A surface that mixes charged and oily side chains poses a chemical problem: a binder must cover the nonpolar atoms without leaving the neighbouring charges stripped of water and unpaired. Here that surface is formed by helices and loops of a gammaproteobacterial tRNA(adenine(34)) deaminase, and the binder is a nanobody. All structures and outcomes below are computed, and none has been measured.

Target sequence: MAQLNKKEREFLDLAYQEALLGLKEGGIPIGSILVVENKVRAKGRNKRIQEHSMIKHGETDCLENTRRKVLPEDLQRATLYTTLSPCSMCAGAILLHKIPRVIVGENKTFEQSELWLKQNQTEVIVVNQEKCIAMMLSFIRKNLKLWGEDIGLTEQQTLNKYKDLFQWI

Starting nanobody: QVQLVETGGGLVQAGGSLRLSCATSGFNLRNSVMGWYRQAPGKERELVASIFGKDITLYADSVKGRFTISRDNAKNTISLEMNSLKPDDTAVYYCNIWDIDNPDESNWGQGTQVTVSS

Modelled complex:
């Protein structure tokens, strides 16, 4: 389990707060922030429910919220903090913009693209914070079909994927 | 009324073993993310090990291969078996529970001291 310095822990907590805001809105609790030179440049959260979006995950919403005010020179020095391991769509956006570093709250409820990121010169640091895990477990257990939709799975595929995770619940 | 009580700490020589236990009440361990943390003097509290779901476990790199977390849902206990102890493992050890249905709330025990002499 990777150790973060104090600033990095604070930035990951800001991503967690975005995820909590999403949960309070009735959405999927995944949050992200973009940091360049220890300054927060953008924040985002999954907006599938709030905005009826198939594309606004925490990471992609965060990048959209830069409003083109974070140019390639800064993106290539950025760290993206996100509460959950990126899906392939978000990993593609990370790689397109050559973001060199991603700090991930947890990868126990979902993992898809970490190897792809690492193989393409993006450092991936997974912290596995219990609060991030608990938040996603809470959501997935109550909203299995909706979570499946967000990661491109049918209801049966989602049941199969998560059966062992909730066997004790 | 929820409760977490750690036991099993003490003084041990380097290379020795201890087994910590956390007695819980008021929790459904099947519906929780559970862990052990430690805090050495002058340092921040750090995660040592965590367990949830169908025995999915996490370990800090510094303890991997030496420590084993387990739980007994019927007895409402969480345990940490610590082998090959090092002086750097000296700390107060806390058990911790996150109820999945209340993810904003963590619950902590009072801690148990582990001291590893060289």

Residues are numbered sequentially along each chain, rather than by an antibody convention. Each trial mutates the running best, initially the starting nanobody.

Trial 1 is Ser50Asn, in the binding loop CDR2, where the serine lies against target Glu130 and hydrogen bonds to it. The predicted consequence for complex formation is a loss. Asparagine keeps the same interactions, so the contacts do not explain the result, though a larger side chain may fit less comfortably.

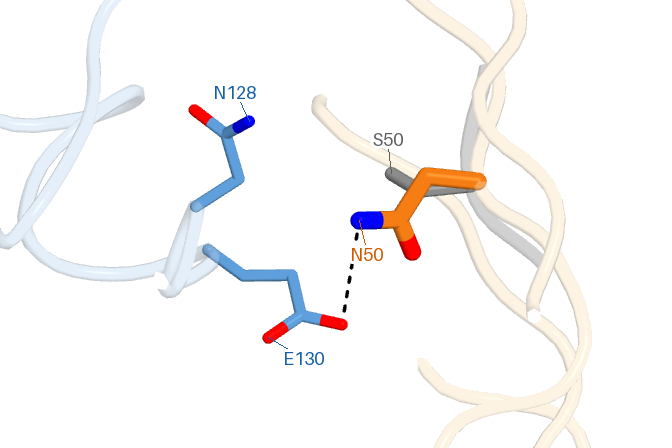
Ser50Asn, with the old side chain in gray, the new one in orange and target Asn128 and Glu130 in blue. In every panel, a dashed line is a polar contact in that particular model; the discussion ignores those that don't recur across predictions.

Trial 2, Leu58Tyr, replaces a CDR2 leucine that rests against target Lys108 and Asn128. Computed against the running best, the outcome is strongly negative for binding. The variant cannot be placed reliably on the target, so its contacts are unknown. Perhaps a rigid ring with a polar tip cannot use the space that suits leucine.

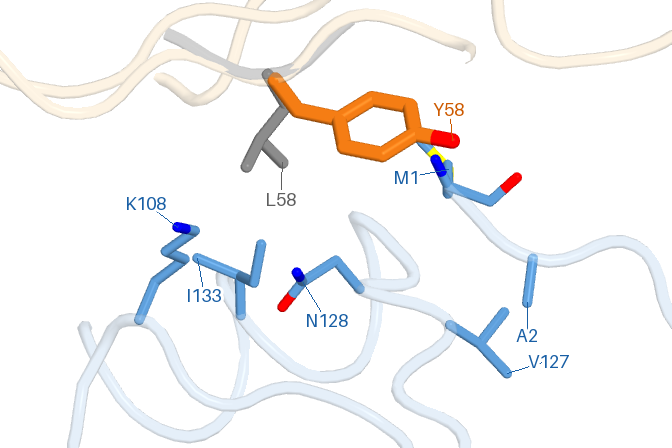
Leu58Tyr laid onto the earlier design's pose, with target Met1, Lys108, Asn128 and Ile133.

Trial 3, Ile56Val, shortens a CDR2 side chain that only grazes target Leu165. With it in place, predicted binding stays about level. Valine grazes the same residue, suggesting that the missing carbon contributes little. Isoleucine is retained.

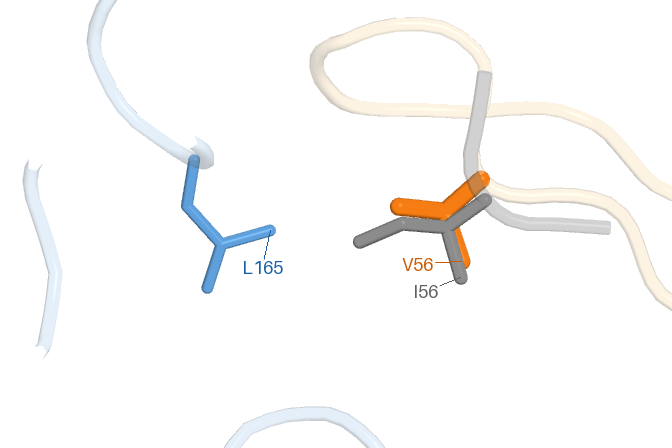
Ile56Val beside target Leu165.

Trial 4 is Asn31Phe/Gly53Asn/Ile56Phe. Asn31 in CDR1 brushes target Arg141 and Ile169; in CDR2, the Gly53 backbone hydrogen bonds to target Trp168, and Ile56 just reaches target Leu165. For binding, the combination is predicted to be detrimental.

Phe31 now leans on target Arg141, Asn53 bonds to the backbone of target Leu165, and Phe56 meets target Lys108, Ile133, Leu137 and Leu165. However, the nanobody shifts, and its Val33 and Tyr37 lose their packing against target Glu130. The rearrangement may cost more than the new contacts repay, although no single mutation can be blamed.

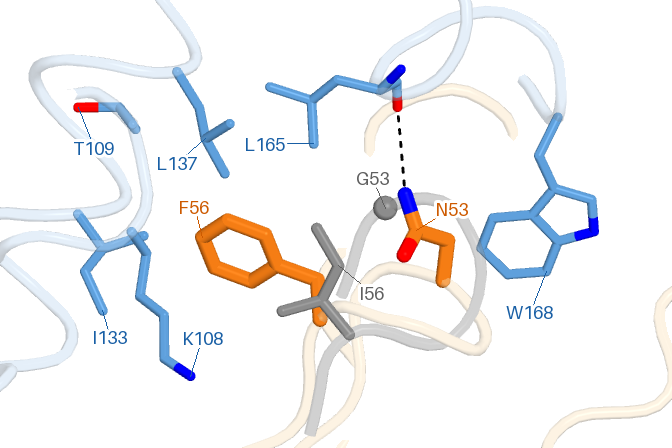
Gly53Asn/Ile56Phe among target Lys108, Ile133, Leu137, Leu165 and Trp168.

Trial 5, Lys54Met, removes the charge from a CDR2 residue lying against target Asp164. The variant shows a gain in predicted affinity and becomes the running best. Methionine settles against target Trp168, a plausible advantage because its flexible, nonpolar chain suits an aromatic surface. Other changes may contribute: binder Leu47 and Phe52 gain contact with target Glu130, even as binder Glu44 loses its salt bridge to target Arg9.

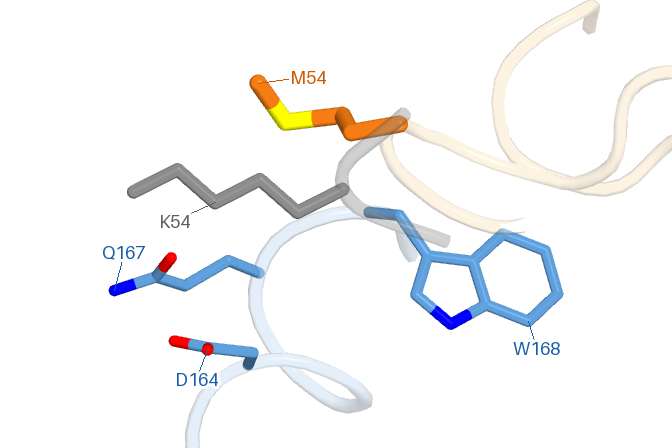
Lys54Met with target Asp164, Gln167 and Trp168.

Trial 6, Asp55Arg, reverses the charge of a CDR2 aspartate close to target Asp164. The modelled consequence for complex formation is a gain, and the mutation is carried forward. Arginine lies against that target aspartate without a defined salt bridge. Relief of repulsion between the acids is the likely benefit, apparently outweighing a lost salt bridge between binder Asp101 and target Arg141.

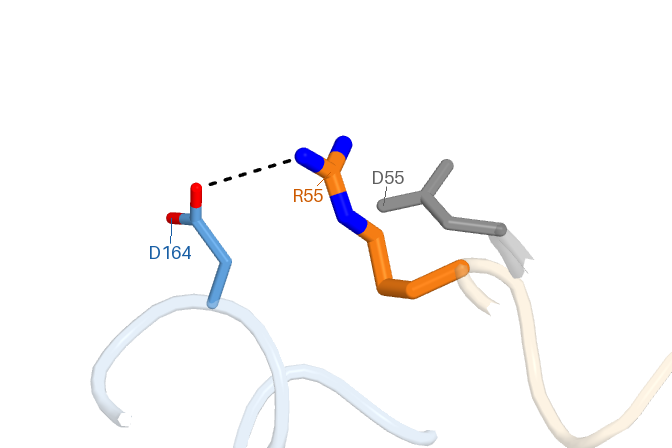
Asp55Arg next to target Asp164.

Trial 7 is Phe52Arg/Arg55Val/Asp101Ser. Phe52 in CDR2 covers target Glu130, Ile133, Ala134 and Leu137, and Arg55 touches target Asp164. Asp101 in CDR3 hydrogen bonds to target Ser138 and forms a salt bridge with target Lys142. Relative to the running best, the computed outcome is strongly negative. No dependable bound arrangement emerges. Putting a charge on a largely nonpolar patch could be costly, as could removing the salt bridge, but the effects cannot be separated.

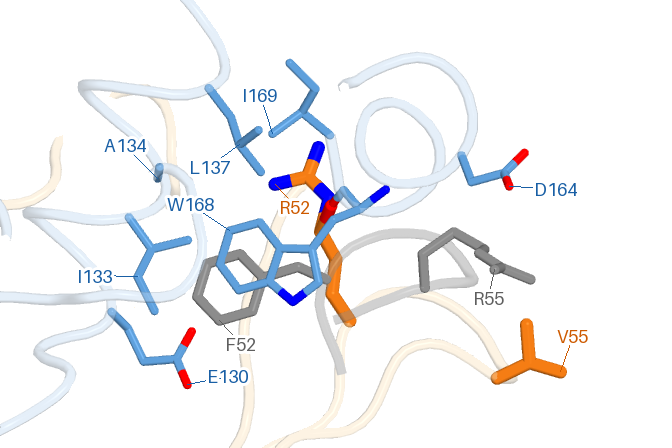
Phe52Arg/Arg55Val with target Glu130, Ile133, Ala134, Leu137 and Asp164.

Trial 8 is Asn31Asp/Ser32Val/Ile100Tyr. In CDR1, Asn31 now hydrogen bonds to target Arg141, while Ser32 has no lasting target partner. Ile100 in CDR3 touches target Ala134, Leu137, Ser138 and Trp168. With these mutations in place, expected binding stays roughly level, and the running best stands. Asp31 forms a salt bridge with target Arg141, and Tyr100 keeps the helix contacts but loses target Trp168, which binder Arg30 picks up. These changes may cancel, or each may matter little.

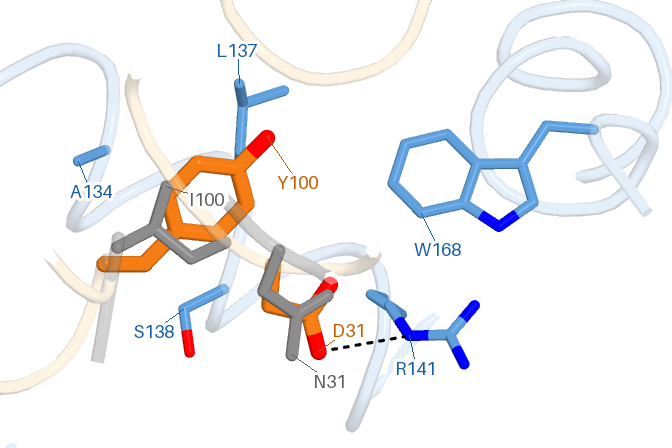
Asn31Asp/Ile100Tyr with target Ala134, Leu137, Ser138, Arg141 and Trp168.

Trial 9, Leu58His, changes a leucine now nestled among target Lys108, Asn128 and Ile133. For binding, it is predicted to be severely detrimental. The variant's position on the target is too uncertain to read contacts from. As with tyrosine, a flat and more polar ring seems a poor substitute for a branched hydrocarbon.

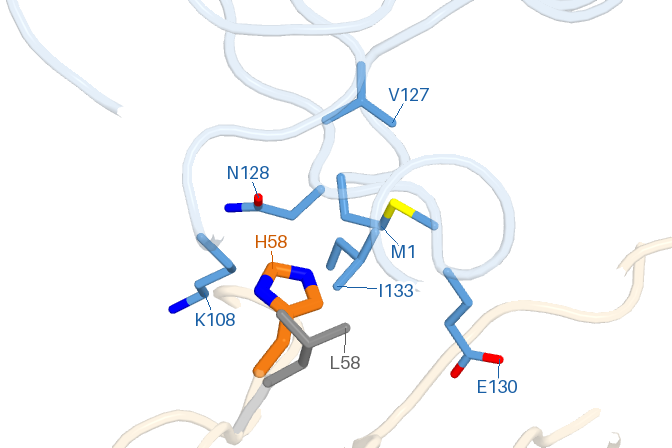
Leu58His with target Lys108, Asn128, Glu130 and Ile133.

Trial 10 is Phe52Ile/Met54Lys/Ser106Gln. Phe52 spans target Glu130, Ile133, Ala134 and Leu137, Met54 by now only skims target Trp168, and Ser106 in CDR3 makes no persistent contact. This variant gains in computed affinity and becomes the running best.

Ile52 keeps target Glu130 and Ile133, the restored Lys54 meets target Gln167, and Gln106 lightly touches target Lys131. Binder Arg71 also reaches target Ile169, and binder Trp98 gains target Lys131. A smaller nonpolar residue at binder position 52 may let the surfaces seat better, but credit belongs to the set. Notice that it undoes Lys54Met: a mutation's value may depend on its surroundings.

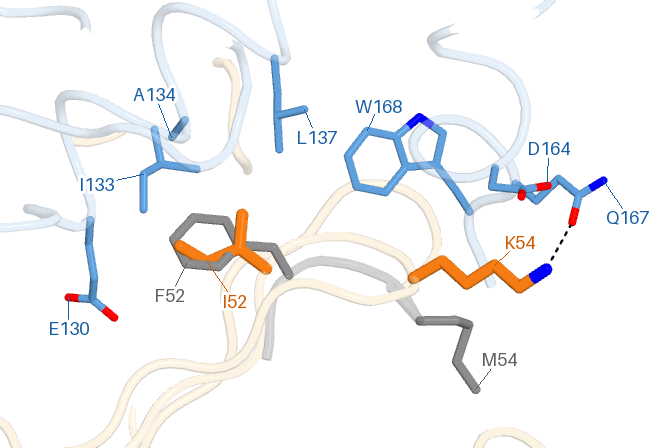
Phe52Ile/Met54Lys with target Glu130, Ile133, Ala134, Leu137, Gln167 and Trp168.

Trial 11, Arg30Asn, alters a CDR1 arginine in glancing contact with target Trp168 and Ile169. It makes no appreciable difference to predicted complex formation and is not kept. Asparagine finds no stable partner, and binder Arg71 leaves target Ile169, suggesting that these contacts carry little weight.

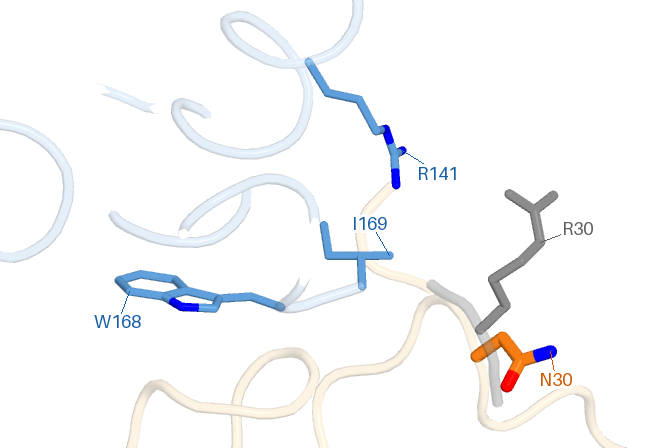
Arg30Asn with target Arg141, Trp168 and Ile169.

Trial 12, Leu58Asn, puts a similarly sized amide where leucine touches target Asn128 and Ile133. Computed against the running best, the result is strongly negative for binding. Asparagine hydrogen bonds to the backbone of target Asn128 but gives up the packing. Binder Tyr37 also loses its hydrogen bond to target Glu130, and binder Arg55 leaves target Asp164. Together with tyrosine and histidine, this suggests that nonpolar character matters here beyond size alone.

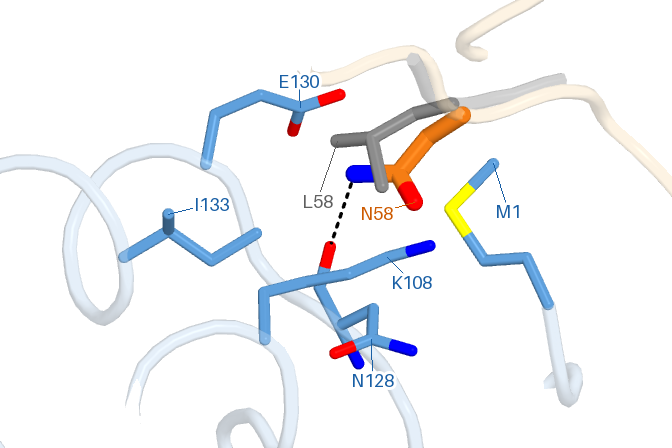
Leu58Asn with target Lys108, Asn128, Glu130 and Ile133.

Trial 13 is Arg55Lys/Trp98Ile/Asp101Gln. Arg55 contacts target Asp164, Trp98 in CDR3 covers target Glu130, Lys131 and Ala134, and Asp101 pairs with target Ser138 and Lys142. For modelled binding, the set is detrimental. Ile98 keeps tryptophan's partners, but neither Lys55 nor Gln101 holds a consistent contact. The lost polar interactions are a plausible cause, though the smaller surface of isoleucine may also count.

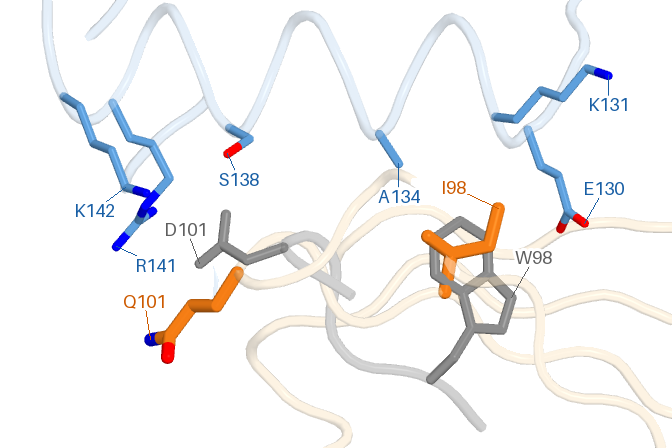
Trp98Ile/Asp101Gln with target Glu130, Lys131, Ala134, Ser138 and Lys142.

Trial 14, Ser50Arg, replaces the serine hydrogen bonded to target Glu130 with a long, positive side chain. With it in place, predicted binding falls sharply. Arginine does form a salt bridge with that glutamate, but binder Leu47 loses contact with it, and binder Trp98 parts from target Lys131. As with asparagine here, limited room is the likely explanation, and matching charges may not compensate for crowding.

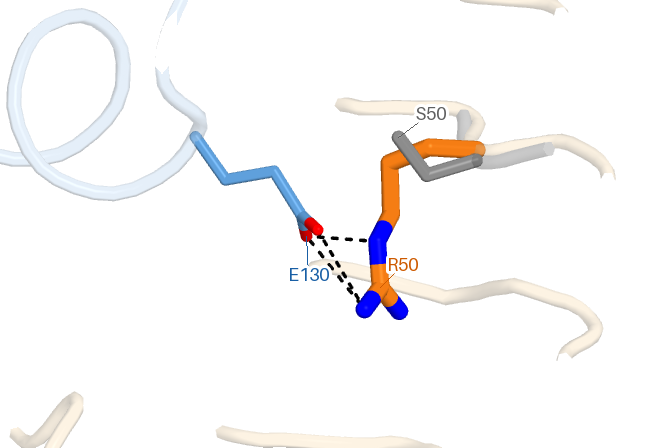
Ser50Arg beside target Glu130.

Trial 15, Asp104Ala, trims a CDR3 aspartate with no regular target contact in the running best. The variant shows essentially no change in predicted affinity and is not adopted. Alanine likewise has no partner, so this charge seems unimportant to the interface.

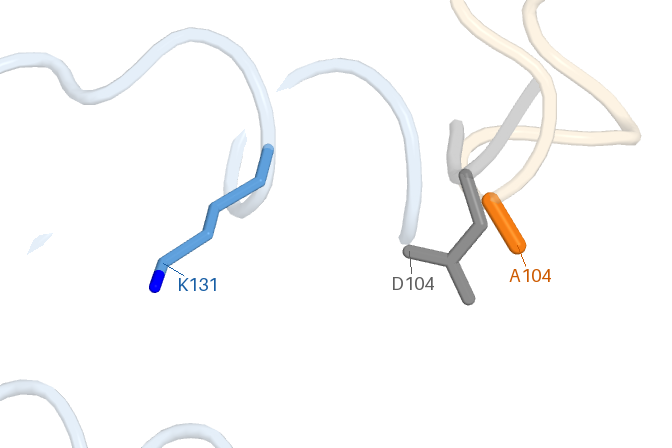
Asp104Ala with target Lys131.

The overall best is the design from trial 10, which differs from the start by Phe52Ile/Asp55Arg/Ser106Gln and is predicted to bind far better.

Final sequence: QVQLVETGGGLVQAGGSLRLSCATSGFNLRNSVMGWYRQAPGKERELVASIIGKRITLYADSVKGRFTISRDNAKNTISLEMNSLKPDDTAVYYCNIWDIDNPDEQNWGQGTQVTVSS

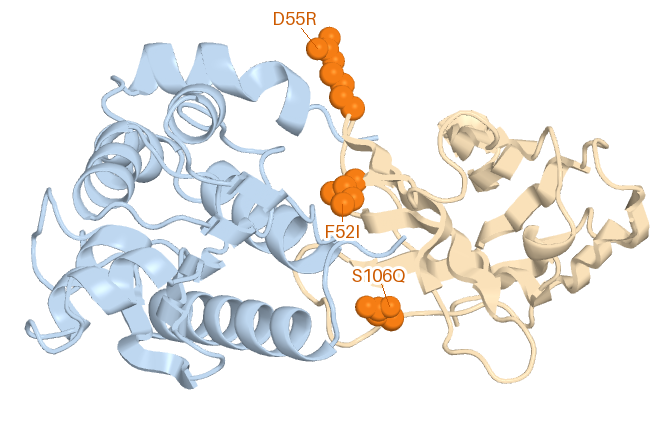
The whole final complex, with the target pale blue, the binder pale orange and the side chains of Phe52Ile/Asp55Arg/Ser106Gln as orange spheres.

The predictions favor a binder that surrounds target Glu130 closely, with hydrogen bonds from a small Ser50 and from framework Tyr37. Next to target Ile133 they favor nonpolar side chains at binder positions 52 and 58, with isoleucine at the first in the best design and a strong preference for leucine at the second. Facing target Asp164, binder position 55 fares better with arginine than with aspartate. In CDR3, the best design keeps Trp98 and Ile100 against the target helix and Asp101 paired with target Ser138 and Lys142, although these positions are tested only in combinations. Binder positions 30 and 104 appear tolerant. The predictions argue against extra bulk at binder position 50, rings or polar groups at 58, and a negative charge at 55, and against accepting a new hydrogen bond or salt bridge at the expense of the packing around it.